A nanobody against a helical patch of bacterial arsenate reductase

The site on bacterial arsenate reductase poses an awkward chemical problem. It is largely helical and rich in alanine, so it offers little relief to grip, and its nonpolar surface is bordered by acidic side chains that are costly to bury without a partner.

The target sequence is: MVTVYEKRTCTTCRQLSALLAERGVDAERVEYHVEGLREDELRELLRKAGLRPSQALRMREDGAGELAAAGDEEAIVAAMVARPELLQRPIVVNGDRAVLARPVERVLEIL

The starting nanobody is: QVQLQESGGGLVQAGGSLRLSCTTSGLTFDYLNISWFRQAPGEEREFVGAIRWRSGSTDYADSVKGRFTISRDNAKNTFYLQMNSLKTEDTAVYYCAALVIRIGRSVTIRLYWGQGTQVTVSS

Structure prediction before any mutation:
């Protein structure tokens, strides 16, 4: 069973859901934009995915450009905790491994 | 309204020292990072270093580590870049920048820039 950090209205998240169902993979789903993200949870998620905070920014969100330009990875963590929508999705966790599933087939790397 | 003003630039011999100042006004924030960037002619702007207001922690680009130090004087609303052991490749316009995050009904994120101050290091 994997854990999927997602937003249900996100097209990529729906595509991932379809891929997991096709492969018979059970998933626990976390709507992190509603539930929020603790700082320790976010840092662990990024560590497992091998991503710097800047590599996990959703660049379409207001303020993301300023965050990227400032060169301060800690500021990006603070901003994501305050506004979880800044975190790019979907991110899939399987044990101690995680991946940003863009494209969705990347989930196969950690199954 | 947020304003940043750099000062202290000039001409200095290689091996010398120079201190830049960034005087700030109008800052209100829940998170504040003050950073220094530099840009040489024909090159992209380069991160030099930063200081976080709340923690006081600092970070520096590898090219300046051990030579440059960022500090602050809260009473004067001023941040400093102390540059020691200057090299000709440190020649650039130096900018201070403020990343400001405010948390209210919505989260606002703004990056403010100063006008820049020229540093020229002669051999």

Numbering is sequential along each chain, with no antibody scheme applied. The target's site lies between D62 and L86, and every residue named outside that range is the binder's. All structures and outcomes here come from computational prediction, and none is measured experimentally. Each mutant is built on and compared with the template, the best design so far.

The first mutant combines S35→A in CDR1 with L111→N in CDR3. S35 has no steady contact, while L111 rests on the target's E66, A69 and A70. The mutant scores far below the template and has no reliable pose. A polar amide may suit the alanine methyls poorly, although the lost serine hydroxyl could also matter.

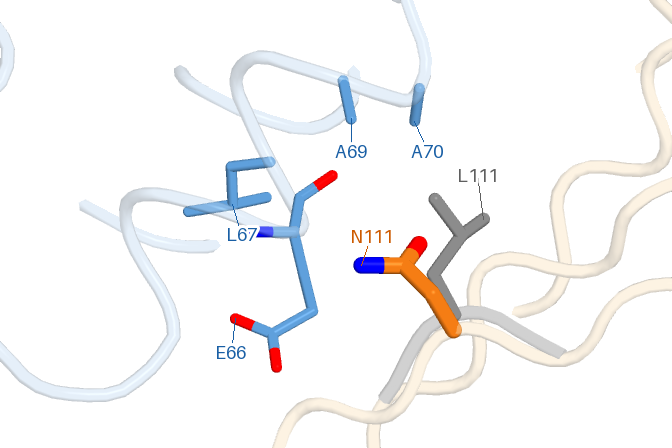
L111→N is laid onto the template's pose near target E66, A69 and A70, with the old side chain gray, the new one orange and target residues blue. In every panel, a dashed line is a polar contact in that particular model; a bond that most other predictions lack is treated as absent in the text.

Y31→M and I109→R come next. Y31, in CDR1, hydrogen bonds to target D72 and lies against A75 and A78, while I109, in CDR3, touches G63 and L67. The pair comes out far behind in the prediction, with no dependable placement. Putting a charge against leucine is a plausible cause.

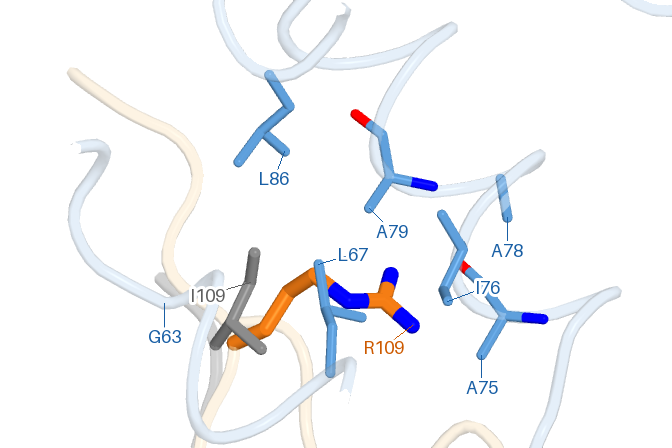
I109→R is laid onto the template's pose near target G63 and L67.

N33→K and R52→Y both alter partners of target D72. N33, in CDR1, hydrogen bonds to it, and R52, in CDR2, forms a salt bridge with it and touches E74. By the model, this mutant is much less likely to bind, and its pose is uncertain. Lysine, though positive, may be too long to replace asparagine here.

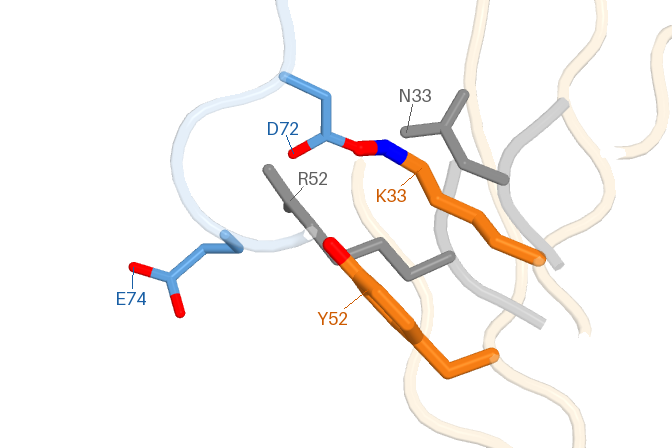
R52→Y and N33→K are shown with target D72 and E74.

Y31→A removes the ring beside target D72, A75 and A78, and L99→I reshapes a CDR3 residue lying on L67 and A70. The result scores well below the template, without a settled pose. Isoleucine branches closer to the backbone than leucine and may fit differently, but the two replacements cannot be separated.

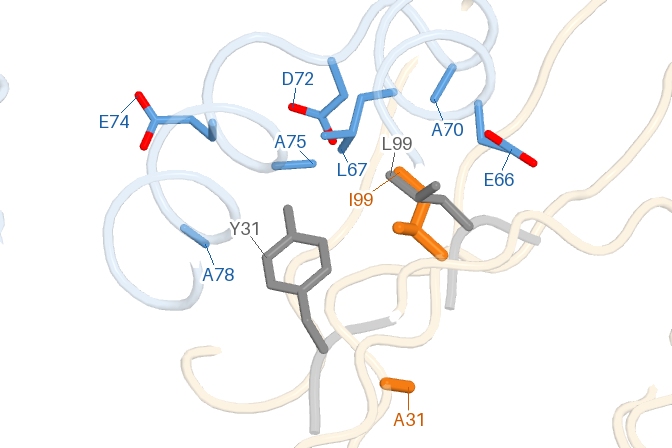
L99→I and Y31→A are shown with target L67, A70, D72, A75 and A78.

Another mutant pairs R52→A, at the salt bridge to target D72, with I103→V, at CDR3's contact with A82. It falls far behind in the prediction, and no trustworthy complex emerges. Alanine offers the carboxylate no hydrogen bond, and valine may fall short of A82.

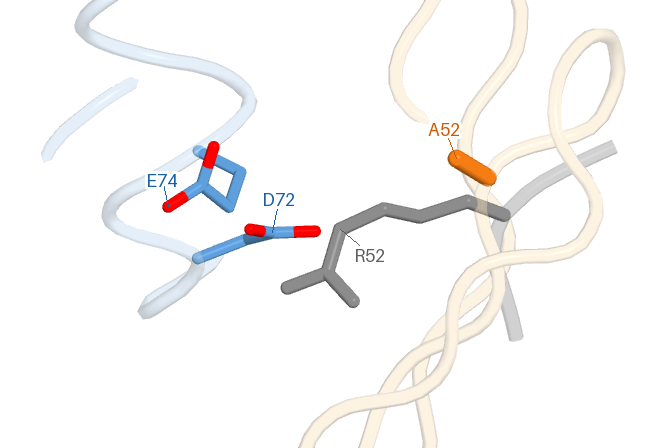
R52→A is shown with target D72 and E74.

Y31→K puts an amine in place of the hydroxyl bonded to target D72, and I109→W changes the residue on G63 and L67. Predicted binding is much less likely, and the model cannot place the nanobody with confidence. The indole may be too bulky for the space isoleucine occupies.

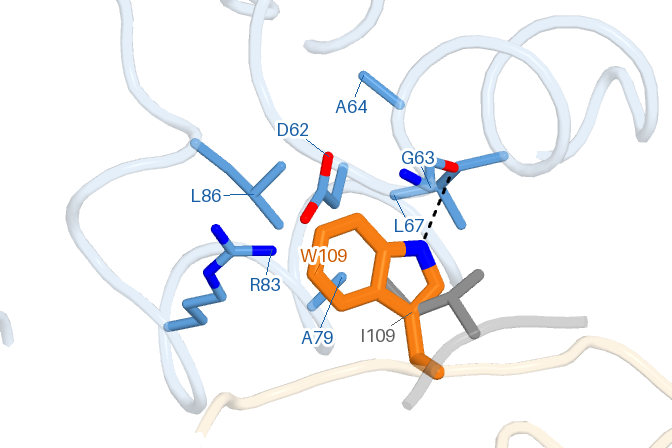
I109→W is shown with target G63, L67, A79 and L86.

S35→P replaces a serine with no steady contact, and L99→G deletes the side chain on target L67 and A70. This mutant scores far below the template and lacks a reliable pose. Proline could distort the strand, while glycine gives up nonpolar surface and may loosen CDR3.

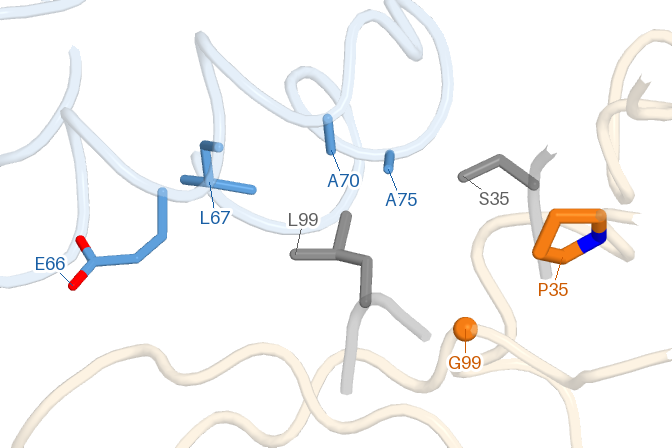
L99→G and S35→P are shown with target E66, L67 and A70.

I101→L and I109→L exchange isomers in CDR3, where I101 touches target A79 and I109 touches G63 and L67. The pair comes out far behind in the prediction, its placement unresolved. Since hydrophobicity hardly changes, side-chain shape or loop conformation is probably responsible.

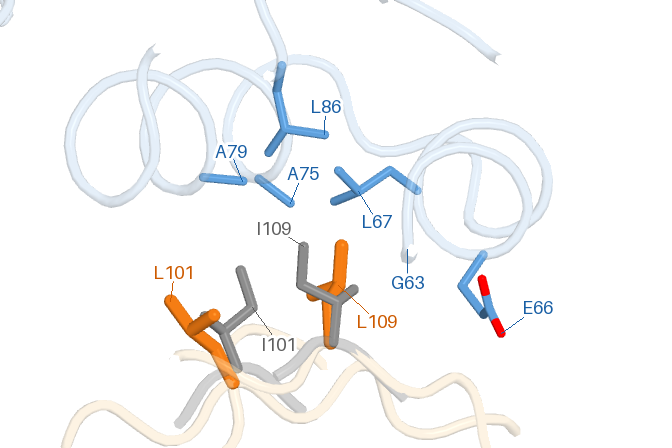
I109→L and I101→L are laid onto the template's pose near target G63, L67 and A79.

I109→L, at the same contact, is then combined with R110→E, whose arginine only grazes target E66. The mutant is much less likely to bind, by the model, and finds no convincing pose. Glutamate could repel E66, though the recurring leucine is also suspect.

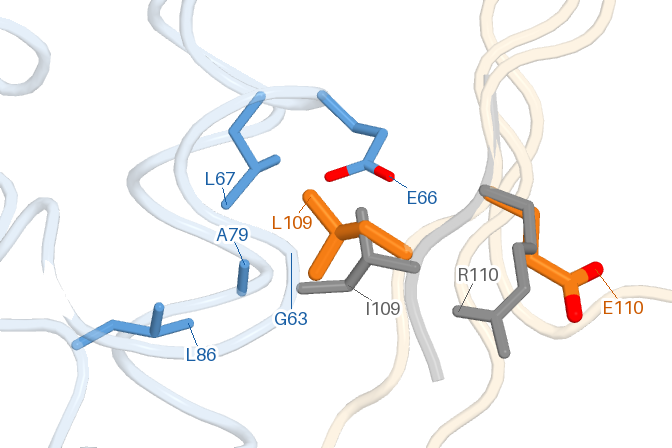
I109→L and R110→E are laid onto the template's pose near target G63, E66 and L67.

L99→F enlarges the residue on target L67 and A70, while I101→V shortens the one on A79. Together they score far below the template, with no dependable arrangement. Extra bulk at one position apparently does not make up for less at the other.

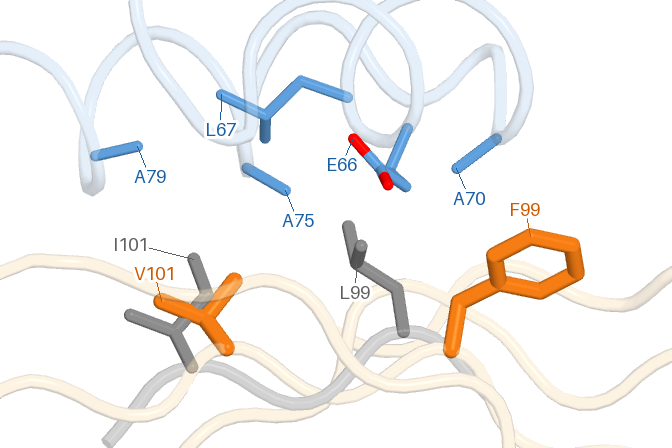
L99→F and I101→V are shown with target L67, A70 and A79.

S35→W and R110→Y bring aromatic rings to a position with no steady contact and one that just brushes target E66. The prediction puts this mutant far behind and leaves its pose uncertain. The old contacts explain little, but tryptophan may crowd the approach to the target.

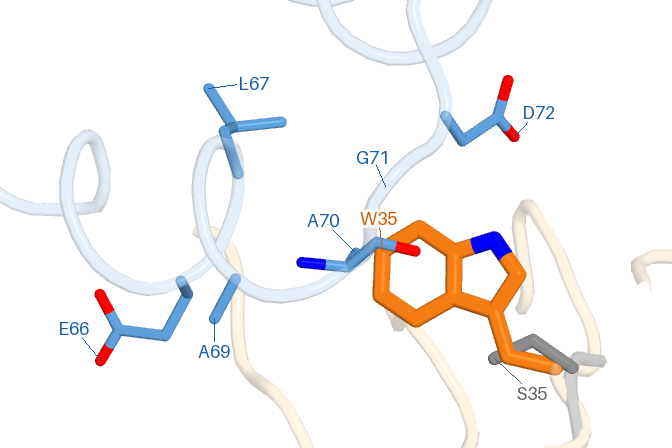
S35→W is laid onto the template's pose near target A70, G71 and D72.

R52→Y and I101→Y place tyrosines at the salt bridge to target D72 and the contact with A79. Binding becomes much less likely by the model, which gives no reliable complex. Either ring may be too large or rigid for its place.

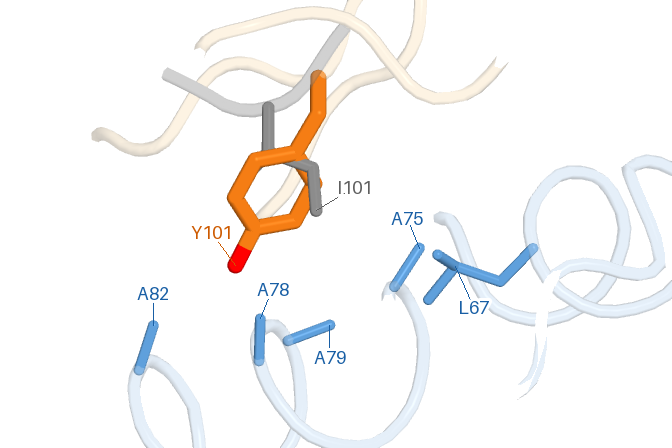
I101→Y is shown with target A75, A78 and A79.

Y31→E and N33→T change both CDR1 residues that hydrogen bond to target D72, including the ring on A75 and A78. This mutant scores above the template and becomes the new one. T33 keeps the hydrogen bond and packing with D72, whereas E31 has no steady contact. Elsewhere, S35 gains a hydrogen bond to the target's A70 backbone, framework F47 meets G71, and L99 reaches E66. Smaller side chains may let the nanobody seat more closely, though neither replacement can be credited alone. The tyrosine is dispensable here, which suggests that its loss need not explain the earlier declines.

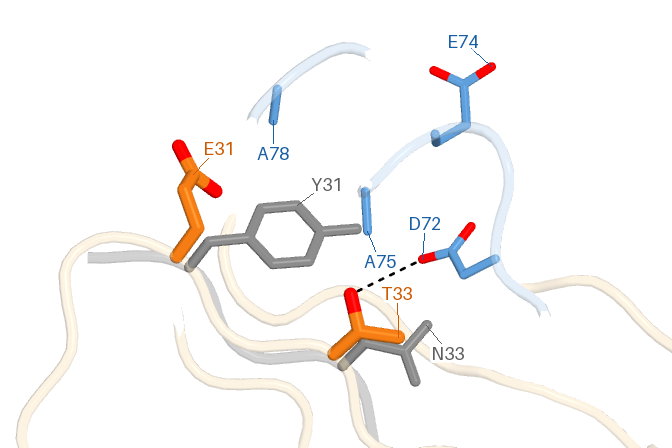
N33→T and Y31→E are shown with target D72, A75 and A78.

With E31 and T33 carried forward, S35→R replaces the serine now bonded to the target's A70 backbone, and I109→N the residue on G63 and L67. The mutant comes out far behind in the prediction, without a settled pose. Arginine probably cannot fit where the hydroxyl sits, and asparagine supplies little nonpolar surface.

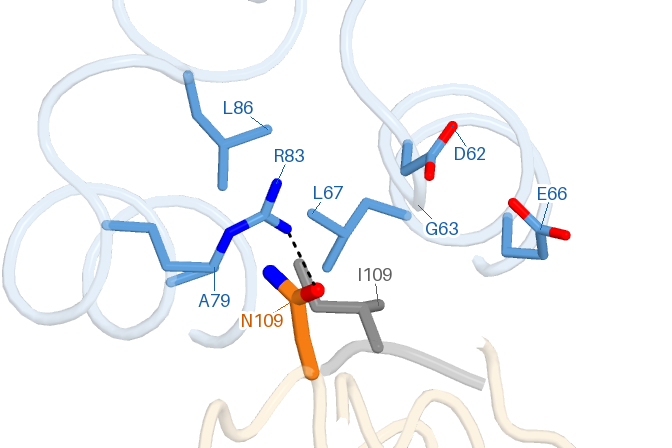
I109→N is shown with target G63, L67 and L86.

R52→N and R110→S replace the arginine that bridges to target D72 and touches E74, and the one that grazes E66. By the model, this mutant is more likely to bind, and it becomes the template. N52 hydrogen bonds to D72 and packs against it, while S110 has no steady contact. E31 now touches target A78, but framework F37 leaves A70 and L111 leaves A69. The salt bridge is therefore unnecessary in this background. A compact amide may serve D72 better than alanine or tyrosine, although S110 could account for some or all of the gain.

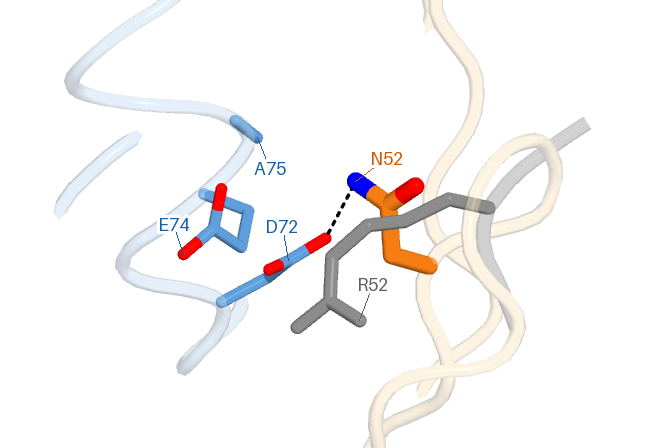
R52→N is shown with target D72, E74 and A75.

On this template, S35→W replaces the hydroxyl bonded to the target's A70 backbone, and I103→M changes the contact with A82. The mutant scores far below the template and cannot be placed reliably. Tryptophan again may be too large, and flexible methionine may pack less firmly than isoleucine.

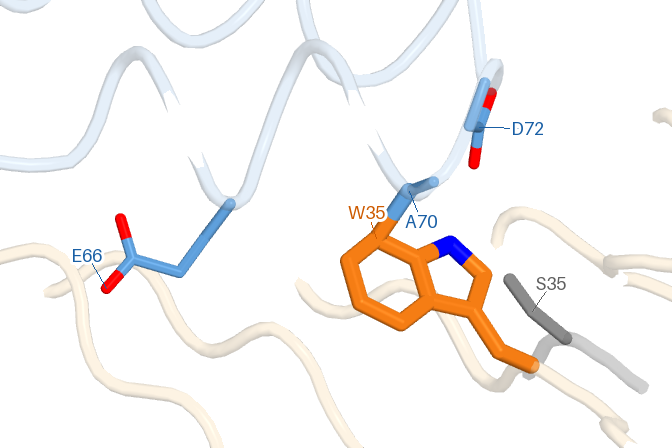
S35→W is shown with target E66, A70 and D72.

The best design carries Y31→E, N33→T, R52→N and R110→S. It comes out far ahead of the starting nanobody in the prediction, and its interface is modelled with confidence.

Its sequence is: QVQLQESGGGLVQAGGSLRLSCTTSGLTFDELTISWFRQAPGEEREFVGAINWRSGSTDYADSVKGRFTISRDNAKNTFYLQMNSLKTEDTAVYYCAALVIRIGRSVTISLYWGQGTQVTVSS

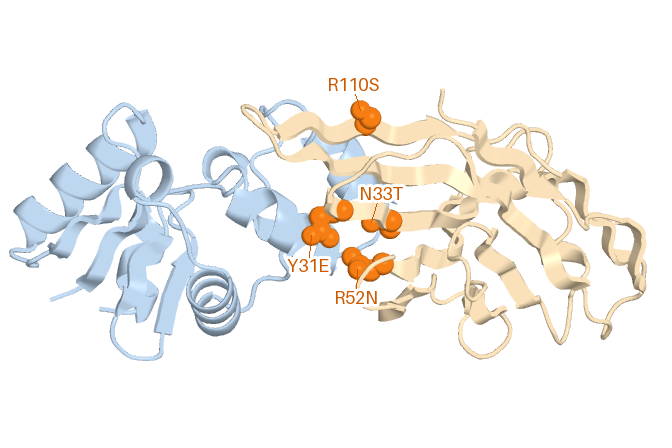
The final complex is shown with the target pale blue, the binder pale orange and side chains that differ from the start as orange spheres.

For this target, the predictions favor compact polar groups near its acidic loop. The binder's T33 and N52 hydrogen bond to target D72, S35 bonds to the A70 backbone, and F47 lies against G71. Added positive charge is not evidently needed, and position 31 accepts glutamate beside target A78.

Over the neighbouring surface, the predictions favor the original aliphatic residues of CDR3. L99 covers target E66, L67 and A70, I101 meets A75 and A79, and I103 meets A82. V107 packs on A82 and R83 and makes a backbone hydrogen bond to R83, while I109 covers G63 and L67, and L111 rests on E66. Because replacements always come in pairs, individual preferences remain inferences. The changes to avoid appear to be loss of the serine at 35, rings at 52, 99 or 101, and polar, charged or bulky residues at 109. Even conservative aliphatic exchanges in CDR3 occur only in mutants predicted to bind far less well.